Editing a minibinder against an ABM domain-containing protein

The target is an ABM domain-containing protein from a Solirubrobacterales bacterium.

Target sequence: MAVGLRIKFEGGTQEQYDALHSHMGVDQNPPQGLIFHSAGPIEGGWGVIDFWQSREAFDRFVQSRLQPALQELGDRTMQTPPDVREFPVHNITKP

Starting binder sequence: QTIMDALKAIMKIIEALQENGNPTMIIILLIFIIMIIRRLIKKAKKKKKKDDDDDEFEEMIKFLKRLRRFFKRMLRKYQRMMRRRQ

All structures and binding outcomes here are computed predictions, untested by experiment.

Step 1. Problem: Could T24L+R39K+L75S weaken the starting binder's interaction with the target? Solution: Yes, it is predicted to weaken it, so the start remains the parent sequence, the best design so far. In binder helix 2, Thr24 touches target Asp59 and Val62 and hydrogen-bonds to Gln63. Leucine, lacking a hydroxyl, loses that bond and the Val62 contact, a plausible cost. Binder Lys39 preserves arginine's links to target Asp75 and Gln79, while Ser75 in helix 3 gives up only a marginal contact.

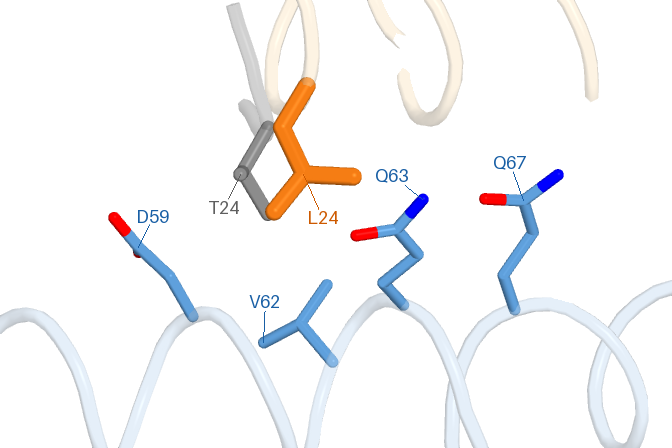
T24L is shown near target Asp59, Val62, Gln63 and Gln67, with the old side chain gray, the new one orange and target residues blue. Only one of the repeated predictions is pictured each time, with dashes for its possible hydrogen bonds; the description keeps to bonds found in a majority of the models.

Step 2. Problem: Would you estimate that I28L+F32N+R39Y improves, impairs or maintains binding? Solution: It greatly impairs predicted binding and is discarded. The variant cannot be placed reliably on the target. In the parent sequence, Phe32 of helix 2 lies against target Leu70, Gln79, Thr80 and Pro81. A small, polar asparagine probably cannot cover that surface, though the other edits may contribute.

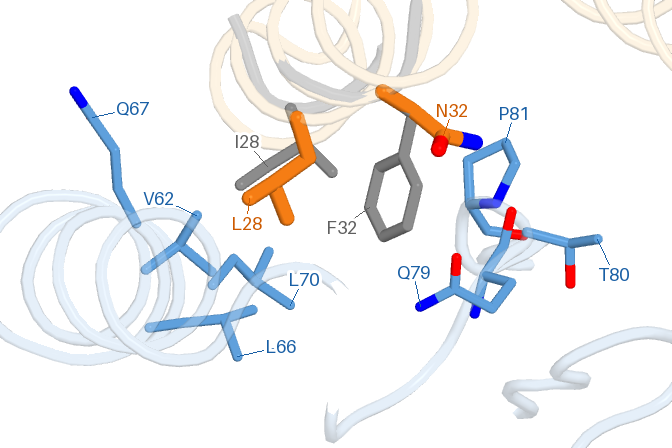
F32N and I28L are laid onto the earlier design's pose near target Val62, Leu70 and Pro81.

Step 3. Problem: After A9H+L29H+I31T, does binding to the target go down? Solution: No, predicted binding goes up, and this becomes the parent sequence. In binder helix 1, His9 reaches target Thr80, where alanine had no lasting contact. Binder His29 keeps leucine's contact with target Pro81, and Thr31 trades packing against target Gln71 for a hydrogen bond to Gln67. Binder Gln79 also bonds to target Gln67, and binder Thr24 switches its bond from target Gln63 to Asp59. Better polar pairing may explain the gain, but no edit is isolated.

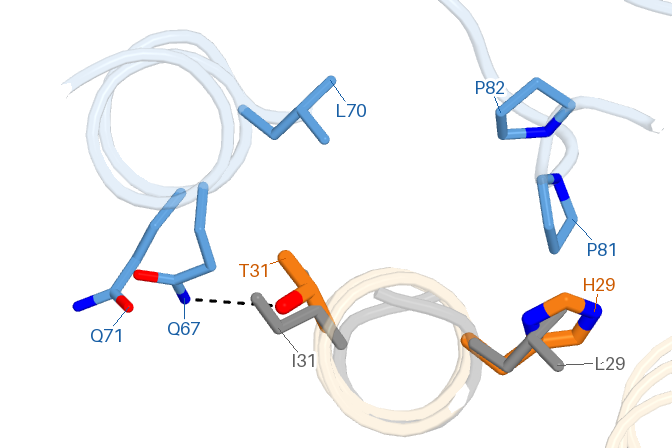
I31T and L29H are shown with target Gln67, Gln71 and Pro81.

Step 4. Problem: If we swap in T31N+F32H+M82F, does the binder hold the target any differently? Solution: Yes, it is predicted to lose much of its hold, and the edits are dropped. No dependable bound arrangement emerges. The edits alter binder Thr31, bonded to target Gln67, binder Met82, resting on target Gln63, and binder Phe32. Histidine may be too small and polar to replace phenylalanine between target Leu70 and Pro81.

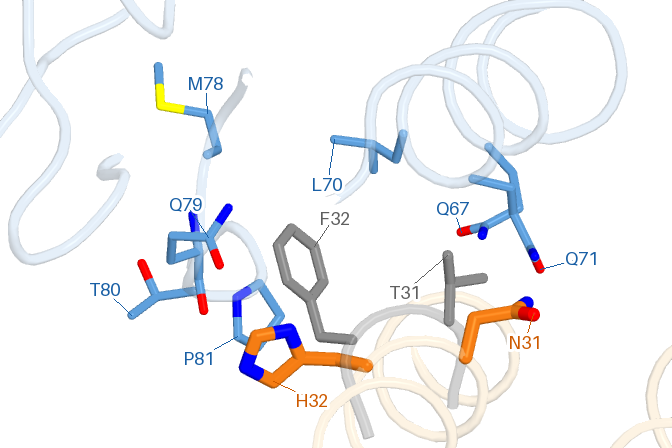
F32H and T31N appear beside target Gln67, Leu70, Met78 and Pro81.

Step 5. Problem: Would T31V+R39H+R83Y be preferred over the parent sequence for engaging the target? Solution: No, the parent sequence is predicted to bind better and stays. Binder Val31 matches threonine's shape but cannot use its side chain to hydrogen-bond with target Gln67. Binder His39 only grazes target Asp75, losing arginine's salt bridge there and its bond to target Gln79. These polar losses probably outweigh the faint contact with target Gln63 lost at binder position 83.

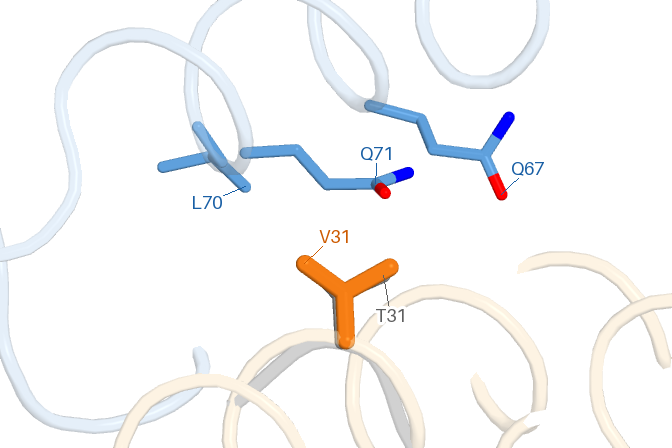
T31V is shown with target Gln67, Leu70 and Gln71.

Step 6. Problem: Is I28L+M35I+F70K affinity-enhancing, affinity-reducing or neutral? Solution: It is predicted to be affinity-enhancing and becomes the parent sequence. Binder Leu28 meets the same nonpolar target residues as isoleucine: Val62, Leu66 and Pro82. Binder Ile35 replaces methionine against target Gly74, and position 70 in helix 3 stays off the interface. Binder Met25 gains a contact with target Pro82, suggesting a subtly better fit, but the contacts offer no fuller explanation.

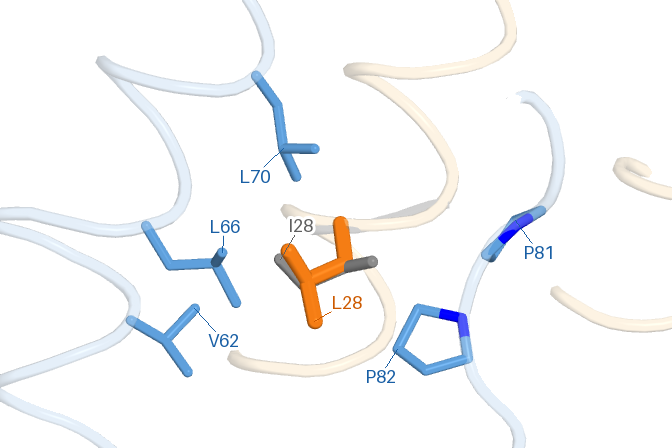
I28L is shown among target Val62, Leu66, Leu70 and Pro82.

Step 7. Problem: Could N22D+I27A+I36N weaken the interaction? Solution: Yes, weaker binding is expected, so the parent sequence stands. Asp22, in a binder loop, gains a salt bridge to target Arg55. However, binder Ala27 replaces isoleucine's packing against target Gln67 with a backbone hydrogen bond, and binder Thr31 shifts its packing from Gln67 to target Leu70 and Gln71. Binder position 36 just brushes target Gln79 before and after. Reduced coverage of Gln67 may outweigh the new charge pair.

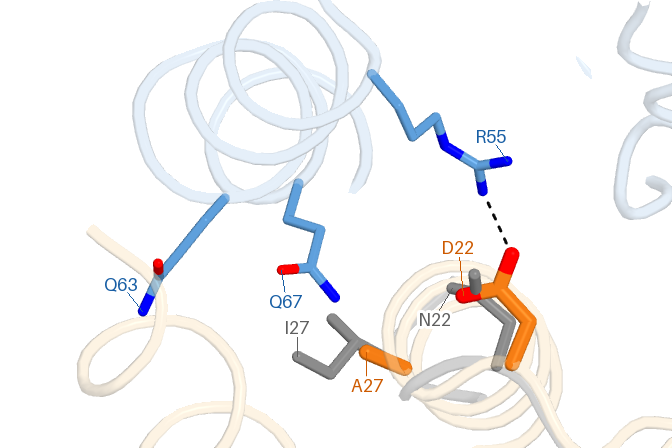
I27A and N22D appear with target Arg55, Gln63 and Gln67.

Step 8. Problem: Is L28K+F32N+R38K likely to improve, impair or maintain binding? Solution: It severely impairs predicted binding and is rejected. The binder's placement becomes uncertain, so the explanation rests on the old contacts. Binder Lys28 would bring a charge to nonpolar target Val62, Leu66 and Pro82, while binder Asn32 again removes the ring. Either could disrupt the interface's core, whereas binder Arg38 only skims target Gln71.

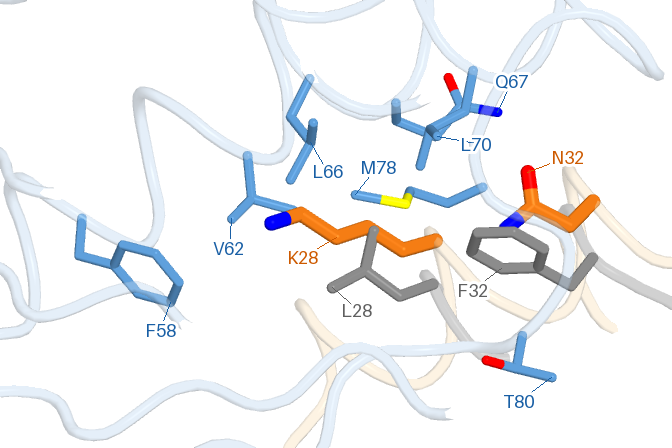
F32N and L28K are laid onto the earlier design's pose near target Val62, Leu66, Leu70 and Met78.

Step 9. Problem: Does binding fall after H9T+H29I+I34N? Solution: Yes, predicted binding falls, and the parent sequence is kept. Binder Thr9 loses histidine's contact with target Thr80, perhaps because it is too short. Binder Ile29 still meets target Pro81, and binder position 34 has no stable partner either way. Binder Met25 also parts from target Pro82, which may add to the cost.

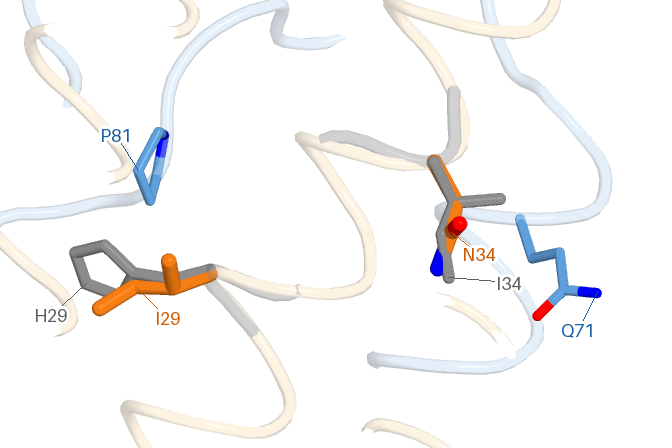
H29I and I34N are shown with target Gln71 and Pro81.

Step 10. Problem: With N22Y+R38S+L75V swapped in, does the binder's hold change? Solution: Yes, its modelled hold loosens, so the edits are left behind. Binder positions 22 and 38 lose glancing contacts with target Arg55 and Gln71, respectively, while binder Val75 still grazes target Gln67. The damage may be indirect: binder Ile13 leaves target Pro81, and binder Arg39 loses its salt bridge to target Asp75.

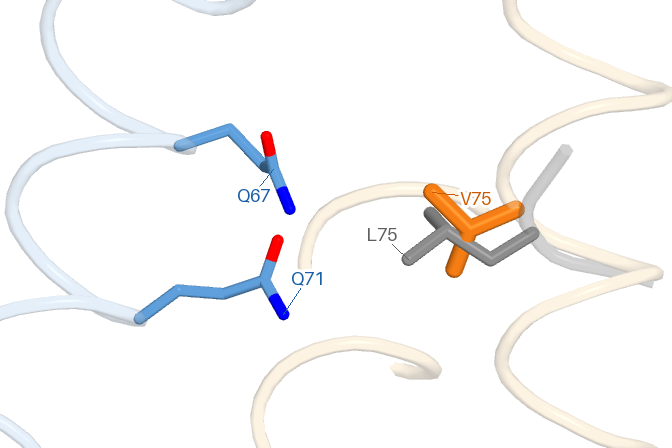
L75V is shown near target Gln67 and Gln71.

Step 11. Problem: Would T24S+I27F+R85P be preferred over the parent sequence? Solution: No, the parent sequence has better computed binding and remains. Binder Ser24 keeps the hydrogen bond to target Asp59 but loses Val62, probably for want of threonine's methyl group. Binder Phe27 extends its packing to target Gln63, yet binder Gln79 loses its bond to target Gln67. Binder Pro85 has no steady partner, though proline could disturb the end of helix 3.

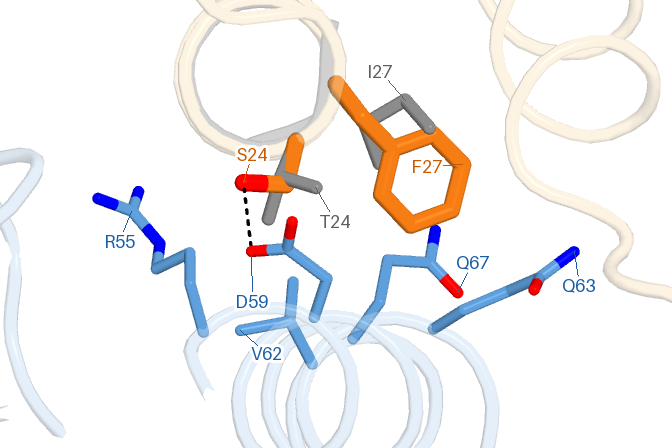
T24S and I27F appear with target Asp59, Val62, Gln63 and Gln67.

Step 12. Problem: How would you classify T24Q+I35N+R39Q: affinity-enhancing, affinity-reducing or neutral? Solution: It is predicted to be strongly affinity-reducing and is dropped. Binder Gln24 still touches target Asp59 and Val62 but makes no hydrogen bond. Binder Gln39 keeps the bond to target Gln79 but, being neutral, loses the salt bridge to Asp75. Binder Asn35 gains hydrogen bonds to both of those residues, so added bonds apparently need not offset losses elsewhere.

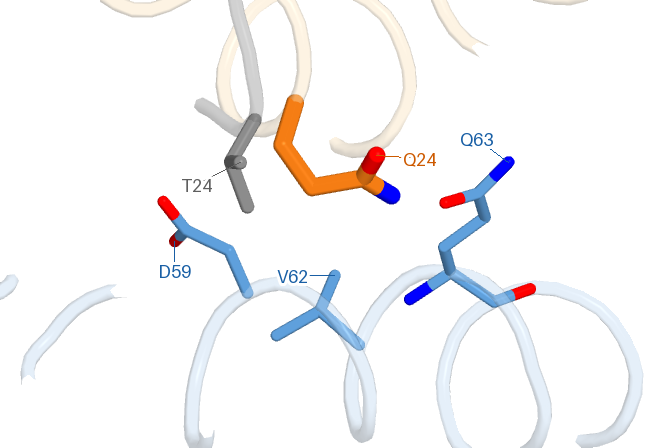
T24Q is shown with target Asp59, Val62 and Gln63.

Step 13. Problem: Could G21T+I36N+D54T weaken the interaction? Solution: Unlikely; it is predicted to strengthen it and becomes the parent sequence. Binder Asn36 hydrogen-bonds to the backbone of target Gln79, which isoleucine only brushes. Loop backbones often have groups free to pair with an amide. Binder positions 21 and 54 remain off the interface. Binder Thr31 gains packing on target Leu70, while binder Arg39 loses its salt bridge. The new bond may help, but I36N also appears in step 7 without forming it, so context seems to matter.

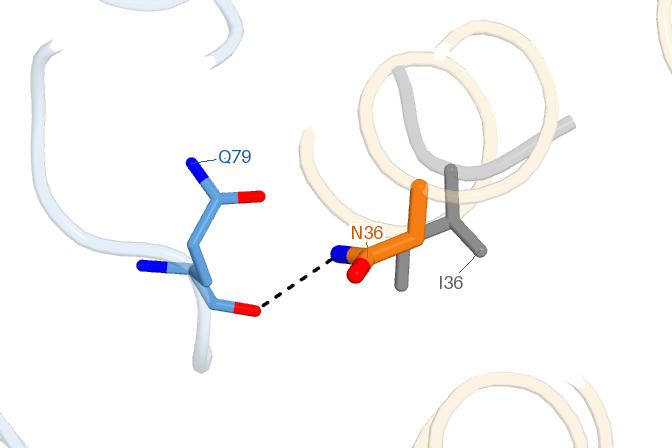
I36N is shown beside target Gln79.

Step 14. Problem: Do you expect T24R+T31S+R39Y to improve, impair or maintain binding? Solution: It sharply impairs predicted binding and is not kept. Binder Arg24 bonds to target Gln63 and the Asp59 backbone but loses Val62. Binder Ser31 retains the bond to target Gln67 but loses Leu70. Binder Tyr39 rests on target Asp75 instead of bonding to Gln79. Both threonines may supply nonpolar packing that hydrogen bonds alone cannot replace.

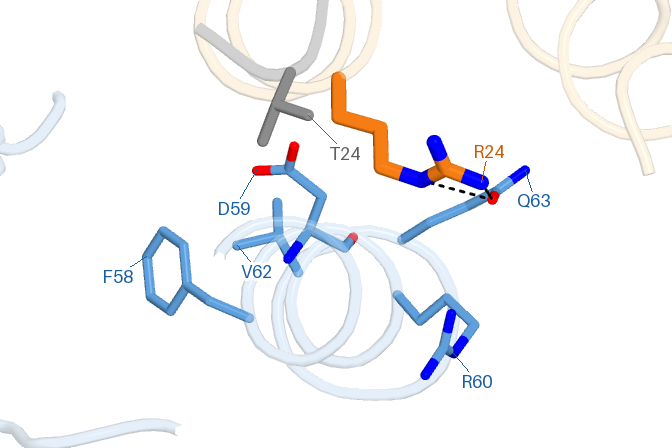
T24R appears with target Asp59, Val62 and Gln63.

Step 15. Problem: After H9W+T24Y+R39K, does binding decline? Solution: Yes, computed binding declines steeply, leaving the parent sequence unchanged. Binder Trp9 still touches target Thr80 but lacks the bond that His9 now makes to the target Gln79 backbone. Binder Tyr24 loses the bond to target Asp59 and the contact with Val62, while binder Lys39 keeps a bond to target Gln79. The larger rings may fit these sites poorly.

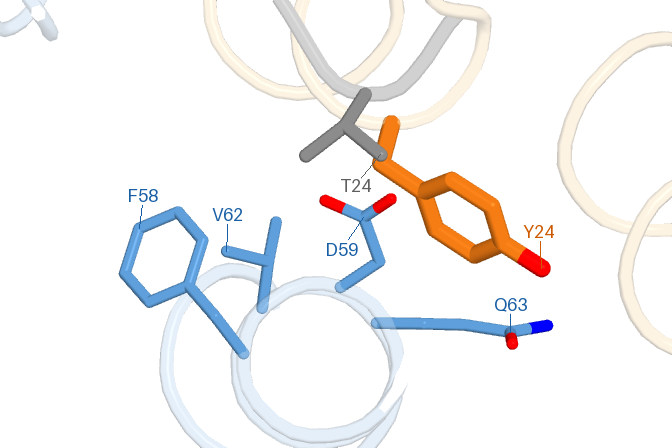
T24Y is shown with target Phe58, Asp59, Val62 and Gln63.

Step 16. Problem: If we swap in F32Y+I35N+R38Q, does the binder hold on any differently? Solution: Not really; predicted binding is about the same, and the parent sequence stays. Binder Tyr32 keeps phenylalanine's contacts and adds target Pro82, which binder Leu28 loses. Binder Asn35 stays on target Gly74 and trades packing on Leu70 for a bond to its backbone. Binder Gln38 gives up only a faint contact. Preserving the six-membered ring probably helps make this set tolerable.

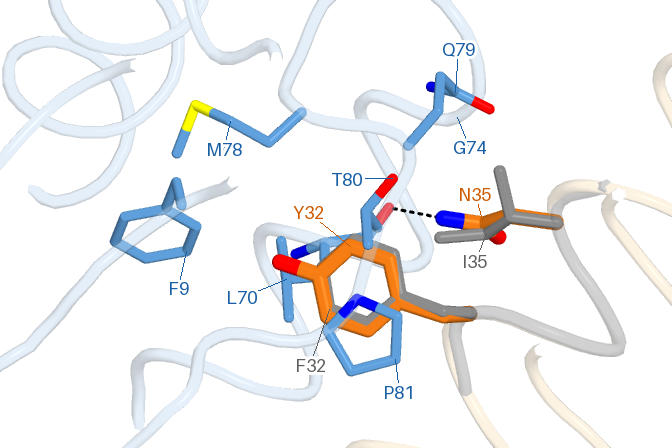
F32Y and I35N appear with target Leu70, Gly74, Met78 and Pro81.

The best design comes from step 13 and is predicted to bind far better than the start. It carries A9H+G21T+I28L+L29H+I31T+M35I+I36N+D54T+F70K.

Final binder sequence: QTIMDALKHIMKIIEALQENTNPTMIILHLTFIIINIRRLIKKAKKKKKKDDDTDEFEEMIKFLKRLRRKFKRMLRKYQRMMRRRQ

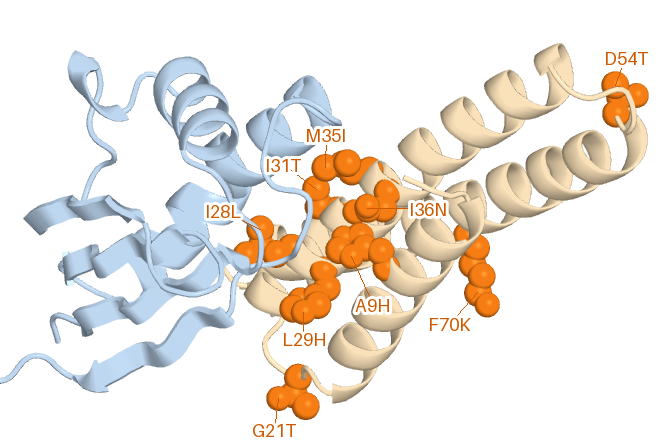
The final complex shows the target in pale blue and the binder in pale orange, with side chains that differ from the start as orange spheres.

The predictions favor a binder whose helix 2 presents a nonpolar core with polar edges, although every preference is inferred from combined edits. At the core, binder Leu28 meets target Val62, Leu66 and Pro82, while binder Phe32 covers target Leu70 and the Met78 to Pro81 loop. Position 28 suits an aliphatic side chain, and position 32 phenylalanine or tyrosine. Binder Ile13 and His29 rest on target Pro81, and binder Ile27 on target Gln67.

Around the core, the predictions favor threonines that both bond and pack: binder Thr24 with target Asp59 and Val62, and binder Thr31 with target Gln67 and Leu70. Binder His9, Asn36 and Arg39 offer hydrogen bonds to target Gln79, while the salt bridge to target Asp75 appears dispensable. The binder edits to avoid are lysine at 28, asparagine or histidine at 32, and replacements of Thr24, Thr31 or Arg39, all of which occur only in variants with weaker predicted binding.